# A minibinder for a DUF3077 domain-containing protein from Pseudomonadaceae

Target sequence: MANADDTTPPTPRPAGPRFIPLATTSQHSYFAPDAALFLRADAPDEALYDAAEDRMSAALDMLAVLERVDQDDAAIPNVFLICRALLLLISDAQSLYQAEHDRRRRRA

Starting binder: MTKKDRKKGRYIRELPKIYKDFKRAVRKYGPKAEKFARKNAEDPREYKKNIKANEKLGEVLEKFKKKMEKFKRKYR

A model of the two together, with the target as the first chain:
């Protein structure tokens, strides 16, 4: 399974802080199509997981609030607005979980 | 690998399945549901289609909510 190793000589060191784009799987067709969010390359694994958990908790809290809202008025436009917020939160959470996982795999 | 790492692996594997269906449904019904939410249609036929899309999205949201609650309980 191993490919031949590159023979390219080492490149000069980078000068500033490094950032990794946060992949989001939910925004390309309905929301912003390009990624605008980046992760610090040296962010601790714990920070990535905590950020994902915060977004997931916010999404779950929104879902819990919906149980208290009377939804019998189908003309009220809450559903789309709520779904948009949920997509943003959960997409970010998923990307953060995945980024933490992928970083662990590279270190192994 | 730690047991915490194995739990995170389940989140990564299972959440995308639940979220993928939700994302697909919002993409499908969202444009017309957005027009309804913003009251951008004065044609009765277009308005009726926008309401129907909003109702479908409501059904999707309820299914998603139930799946997320089950998912959360399973991994508490």
């Amino acid at each position: 399974m191993a490919n031949a190793d590159d023979t390219t000589p080492p490149t000069p060191r980078p000068a500033g802080p490094r950032f990794i784009p946060l992949a989001t799987t939910s925004q390309h067709s309905y929301f912003a199509p390009d990624a605008a969010l980046f992760l610090r390359a040296d962010a601790p694994d714990e920070a990535l997981y905590d950020a994902a958990e915060d977004r997931m908790s916010a999404a779950l809290d929104m879902l819990a609030v919906l149980e208290r809202v009377d939804q019998d008025d189908a003309a009220i436009p809450n559903v789309f607005l709520i779904c948009r917020a949920l997509l943003l939160l959960i997409s970010d959470a998923q990307s953060l979980y995945q980024a933490e996982h992928d970083r662990r795999r590279r270190r192994a | 690998m730690t047991k915490k790492d194995r739990k995170k692996g389940r989140y990564i594997r299972e959440l995308p399945k639940i979220y993928k269906d939700f994302k697909r449904a919002v993409r499908k019904y969202g444009p017309k549901a957005e027009k309804f939410a913003r009251k951008n249609a004065e044609d009765p036929r277009e308005y009726k289609k926008n309401i129907k899309a909003n109702e479908k999205l409501g059904e999707v949201l309820e299914k998603f909510k139930k799946k997320m609650e089950k998912f959360k309980r399973k991994y508490r």

All structures and effects described here are predictions, evaluated at the binding interface rather than measured.

## The hydrophobic face and its borders

The binder replacement F64I is favored by the calculation. F64, in the second helix, packs against target L63 and I90, whereas I64 makes no lasting target contact. Binder F22 and M68 now reach I90, so the smaller side chain may let its neighbors settle closer, although a few other contacts lapse. This mutant becomes the parent sequence.

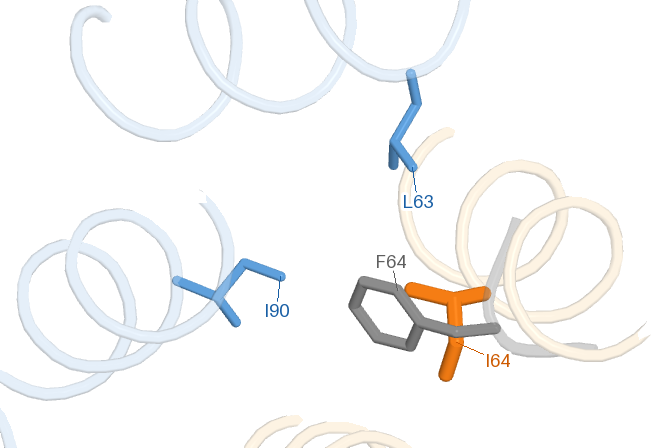
F64I beside target L63 and I90, with the old side chain gray, the new one orange and target residues blue. Throughout, dashed lines are the polar contacts of just the one model drawn; the text goes by what most predictions agree on, which may be fewer bonds.

I12Y with K65M comes out far behind in the prediction, with no reliable binding pose. Binder I12, in the first helix, lies against target Y97, Q98 and H101, while K65 forms a salt bridge with target E67. Either added bulk or lost charge could be responsible.

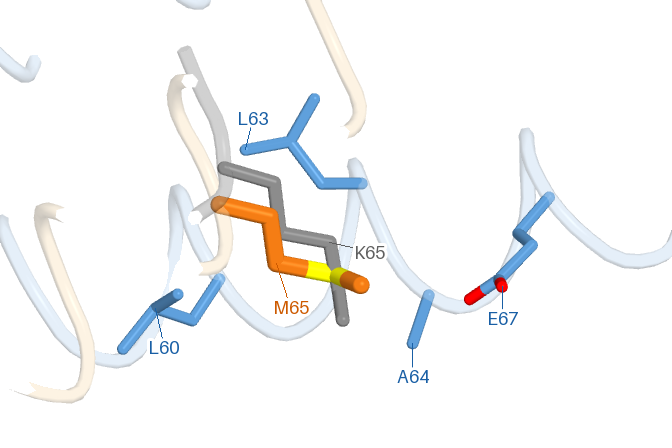
K65M with target L60, L63, A64 and E67.

The calculation strongly disfavors L15A. The binder's leucine spans target M56, Q94 and Y97, but alanine reaches only Q94, and binder Y19 loses target L87. Shortening the side chain probably leaves a hydrophobic gap.

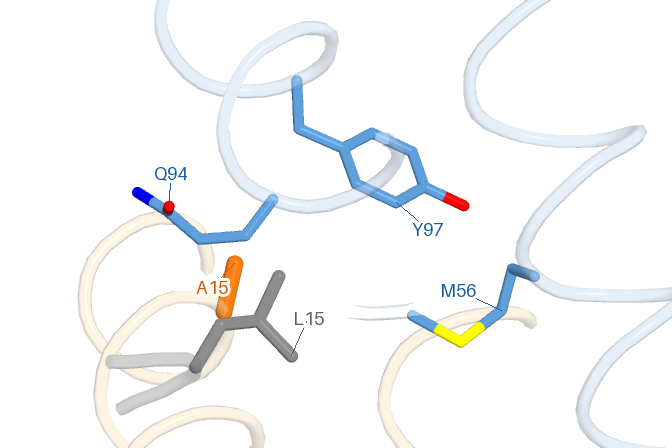
L15A with target M56, Q94 and Y97.

F71Q also falls far behind in the prediction. Binder F71 meets target M56 and Y97 from the second helix, and with glutamine the complex is no longer modelled with confidence. A polar amide seems a poor substitute for a ring against these largely nonpolar side chains.

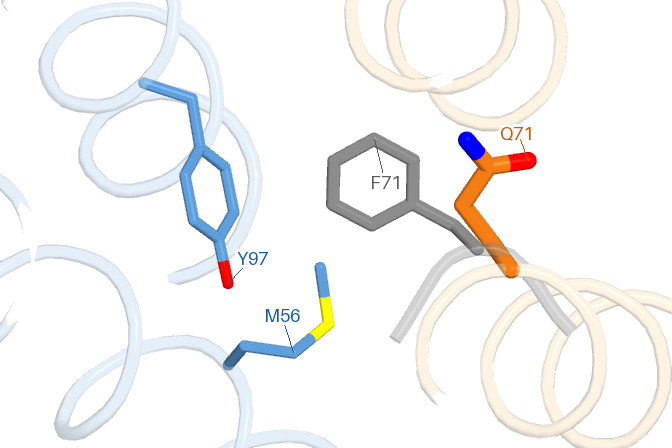
F71Q with target M56 and Y97.

Together, Y19M and V26Y are heavily disfavored by the calculation, leaving the binder's placement uncertain. Binder Y19 hydrogen-bonds to target T25 and rests on L87, I90 and S91, while V26 sits against target F80 and C83. Methionine lacks the hydroxyl, and tyrosine may crowd the valine's site, but the effects cannot be separated.

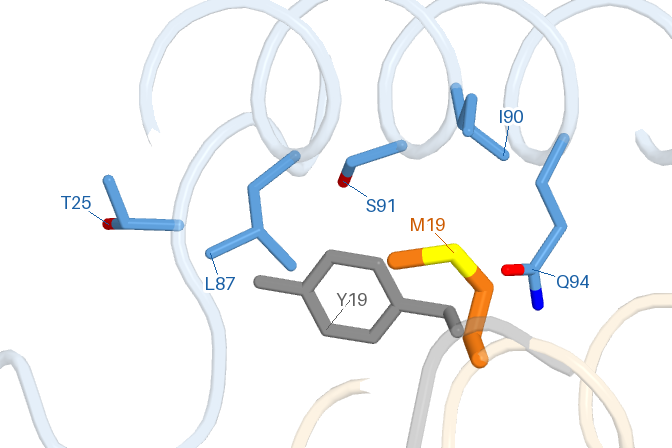
Y19M with target T25, L87, I90, S91 and Q94.

M68Y puts the binder far behind in the prediction, without a dependable pose. Its flexible methionine fits among target M56, A59, L60, L63 and I90. A rigid ring with a polar tip probably cannot follow that surface.

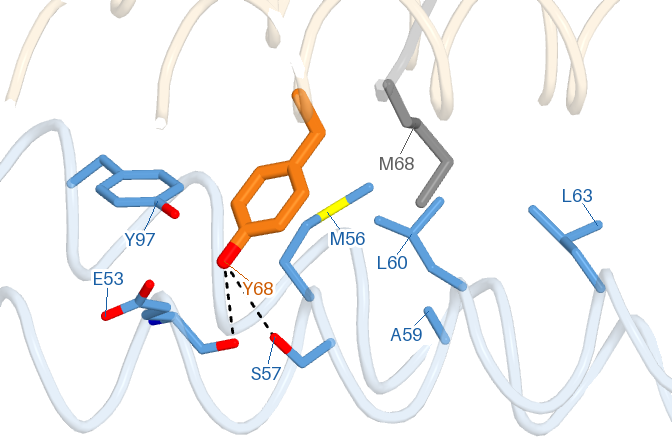
M68Y amid target residues including M56, A59, L60 and L63.

The pair V26M and M68T is strongly disfavored by the calculation, and no convincing complex emerges. Threonine is likely too short and polar for the target patch around L60, though the longer binder side chain beside target F80 and C83 may also contribute.

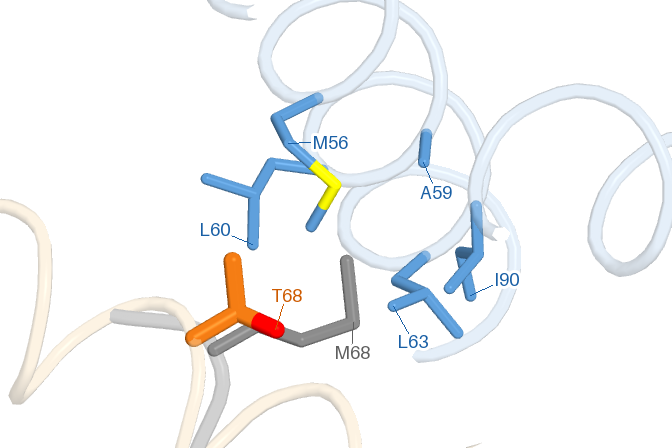
M68T with target M56, A59, L60, L63 and I90.

L15S with Y47F comes out far behind, the prediction failing to settle on a pose. Binder Y47 only grazes target D70 and I76, whereas L15 covers target M56 and Y97. Given the alanine result, losing leucine is the likelier cause, although Y47F is not tested alone.

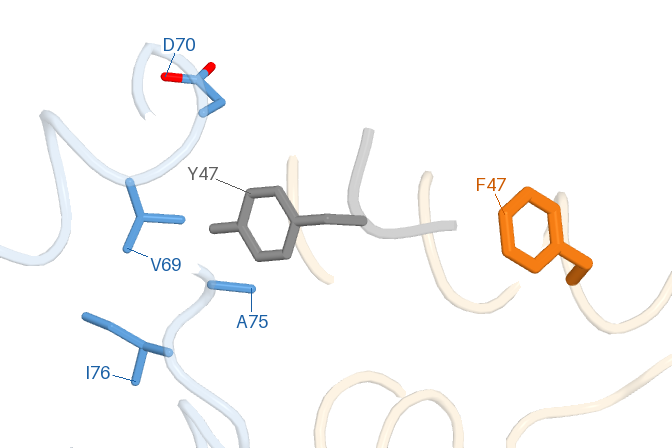
Y47F, laid onto the parent sequence's pose, with target V69, D70, A75 and I76.

The calculation disfavors V26L with F36E by a wide margin and cannot place the binder confidently. Leucine changes the shape presented to target F80 and C83. Binder F36 has no persistent target contact, so any harm from glutamate may be indirect, perhaps through the binder's own fold.

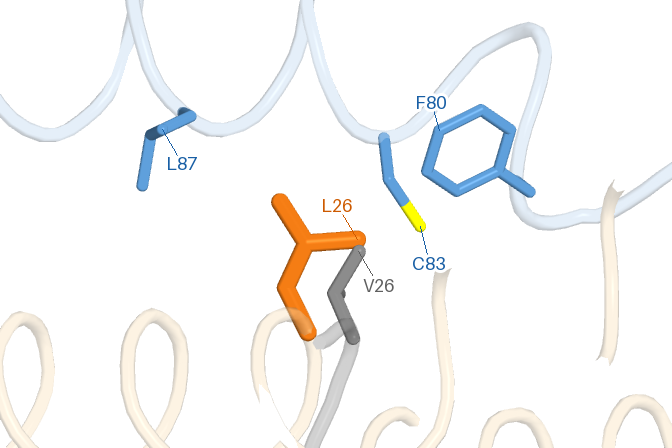
V26L with target F80, C83 and L87.

## Charged edges and flanking contacts

N40S with K65E comes out behind in the prediction. Binder position 40, in the connecting loop, holds no steady target contact as either residue. E65 still touches target L63, but puts a negative charge near target E67, where lysine made a salt bridge. Repulsion is a plausible explanation, though it is not isolated here.

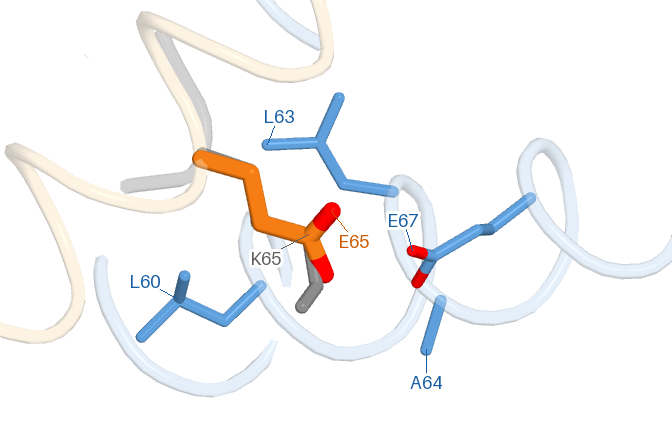
K65E with target L60, L63, A64 and E67.

Combining I12L and Y75E is sharply disfavored by the calculation, and the pose becomes unreliable. Binder Y75 packs on target Y49 and Y97 and hydrogen-bonds to E100, so glutamate removes a ring and could repel that acid. Leucine at binder position 12 may also fit differently against target Y97 and H101.

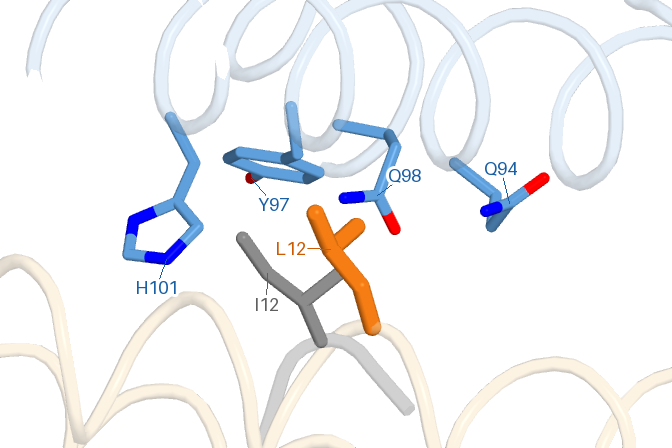
I12L, laid onto the parent sequence's pose, with target Q94, Y97, Q98 and H101.

G30Y with N40W is disfavored by the calculation. Binder Y30 packs against target F80, which glycine only brushes, while W40 finds no stable partner on the target. Meanwhile binder F22 and L61 both lose target C83, suggesting that extra bulk at the edge disturbs packing further in.

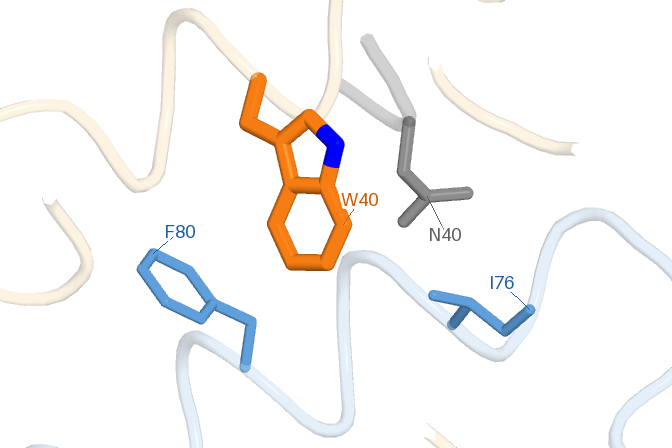
N40W, with the old binder laid onto the new pose, near target I76 and F80.

I12T with V26S lands far behind in the prediction, with no trustworthy arrangement of the chains. Both replacements make hydrophobic binder positions smaller and more polar, one facing target Y97 and H101, the other F80 and C83. Either could weaken the first helix's packing.

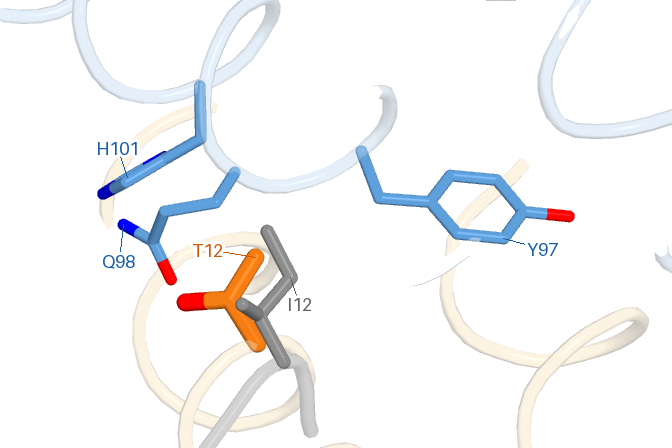
I12T with target Y97, Q98 and H101.

P16S with K72R comes out far ahead in the prediction. Binder S16 touches target Q94 just as proline does. R72 keeps lysine's salt bridge to target E53, hydrogen bond to S57 and packing on M56, but gives up L60. Elsewhere, binder I12, K23 and L61 pick up target Q94, L87 and V79, respectively, while Y75 loses its hydrogen bond to target E100.

Removing proline may relax the first helix, and arginine's broad charged group may suit E53, but neither replacement can be credited alone. Both are carried into the new parent sequence.

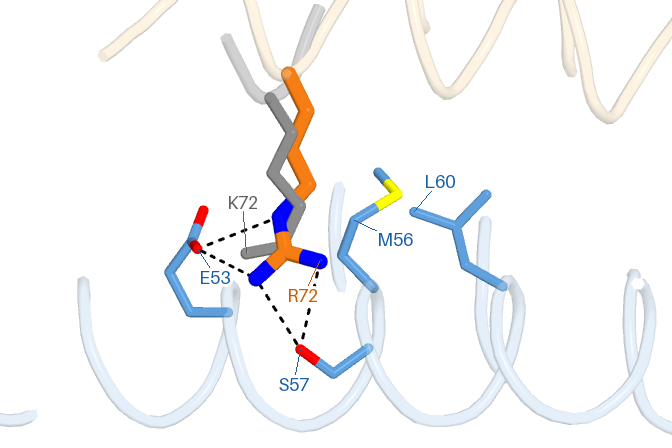
K72R with target E53, M56, S57 and L60.

## The rim and the E53 patch

K23D with R27K comes out about level in the prediction. Binder K23 packs on target L87, which the shorter aspartate scarcely reaches, and position 27 has no steady target contact before or after. These rim positions appear tolerant, but the parent sequence is retained.

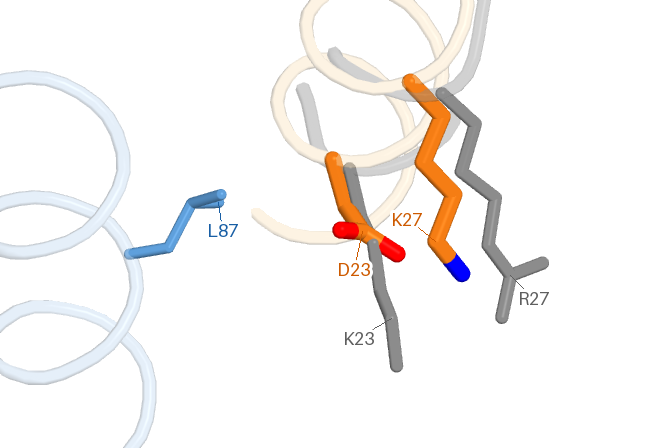
K23D and R27K, with target L87.

The calculation strongly disfavors G9Y with R72F, yielding no credible pose. Phenylalanine cannot supply binder R72's salt bridge to target E53 or its hydrogen bond to S57. Tyrosine also adds bulk where binder G9 just skims target H101, so the cause remains ambiguous.

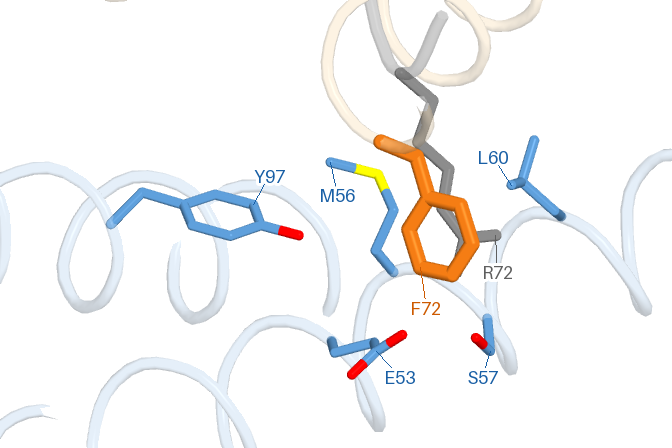
R72F with target E53, M56, S57, L60 and Y97.

E69K is neither favored nor disfavored to any clear degree by the calculation. Either side chain at this binder position only grazes target L60. Binder R76 gains a salt bridge to target E53, but V26 loses target F80, and these and other shifts may cancel. The replacement is not kept.

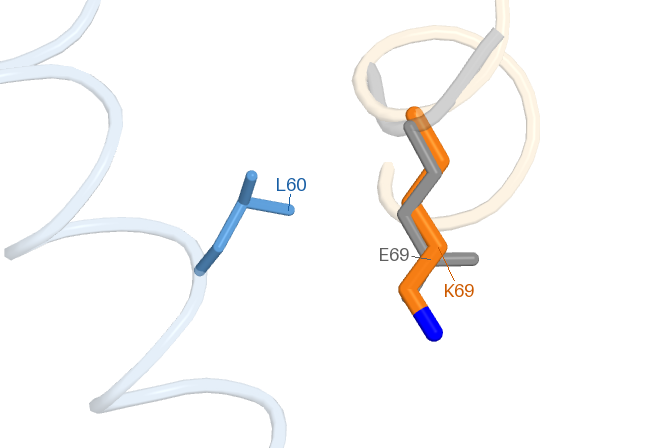
E69K beside target L60.

## What the target wants from a binder

The best design carries F64I, P16S and K72R, and comes out far ahead of the starting binder in the prediction.

Final binder: MTKKDRKKGRYIRELSKIYKDFKRAVRKYGPKAEKFARKNAEDPREYKKNIKANEKLGEVLEKIKKKMEKFRRKYR

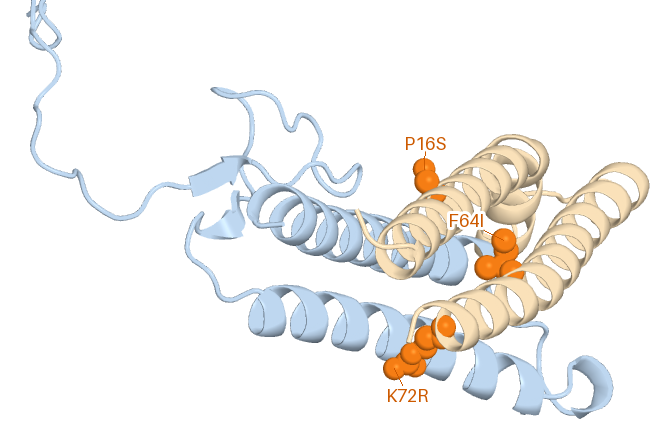
The final complex, target pale blue and binder pale orange, with side chains that differ from the start as orange spheres.

The predictions favor closely fitted hydrophobic side chains along both binder helices. The clearest evidence comes from single replacements: keep leucine at 15 and phenylalanine at 71 against target M56 and Y97, and flexible methionine at 68 against M56, L60, L63 and I90. At binder position 64, isoleucine is preferred to phenylalanine.

Binder I12, Y19, V26 and Y75 also look worth keeping, though they are changed only in pairs. I12 and Y75 flank target Y97, while Y19 and V26 join the untested F22, L57 and L61 in covering the target surface from V79 to S91.

At the edges, the predictions favor positive binder residues facing target acids: K65 opposite E67, and R72, introduced together with S16, opposite E53. Binder positions 23, 27 and 69 appear more forgiving. Avoid shrinking the hydrophobic anchors or making them polar, placing acids beside target E67 or E100, and adding large rings where small or flexible side chains already fit.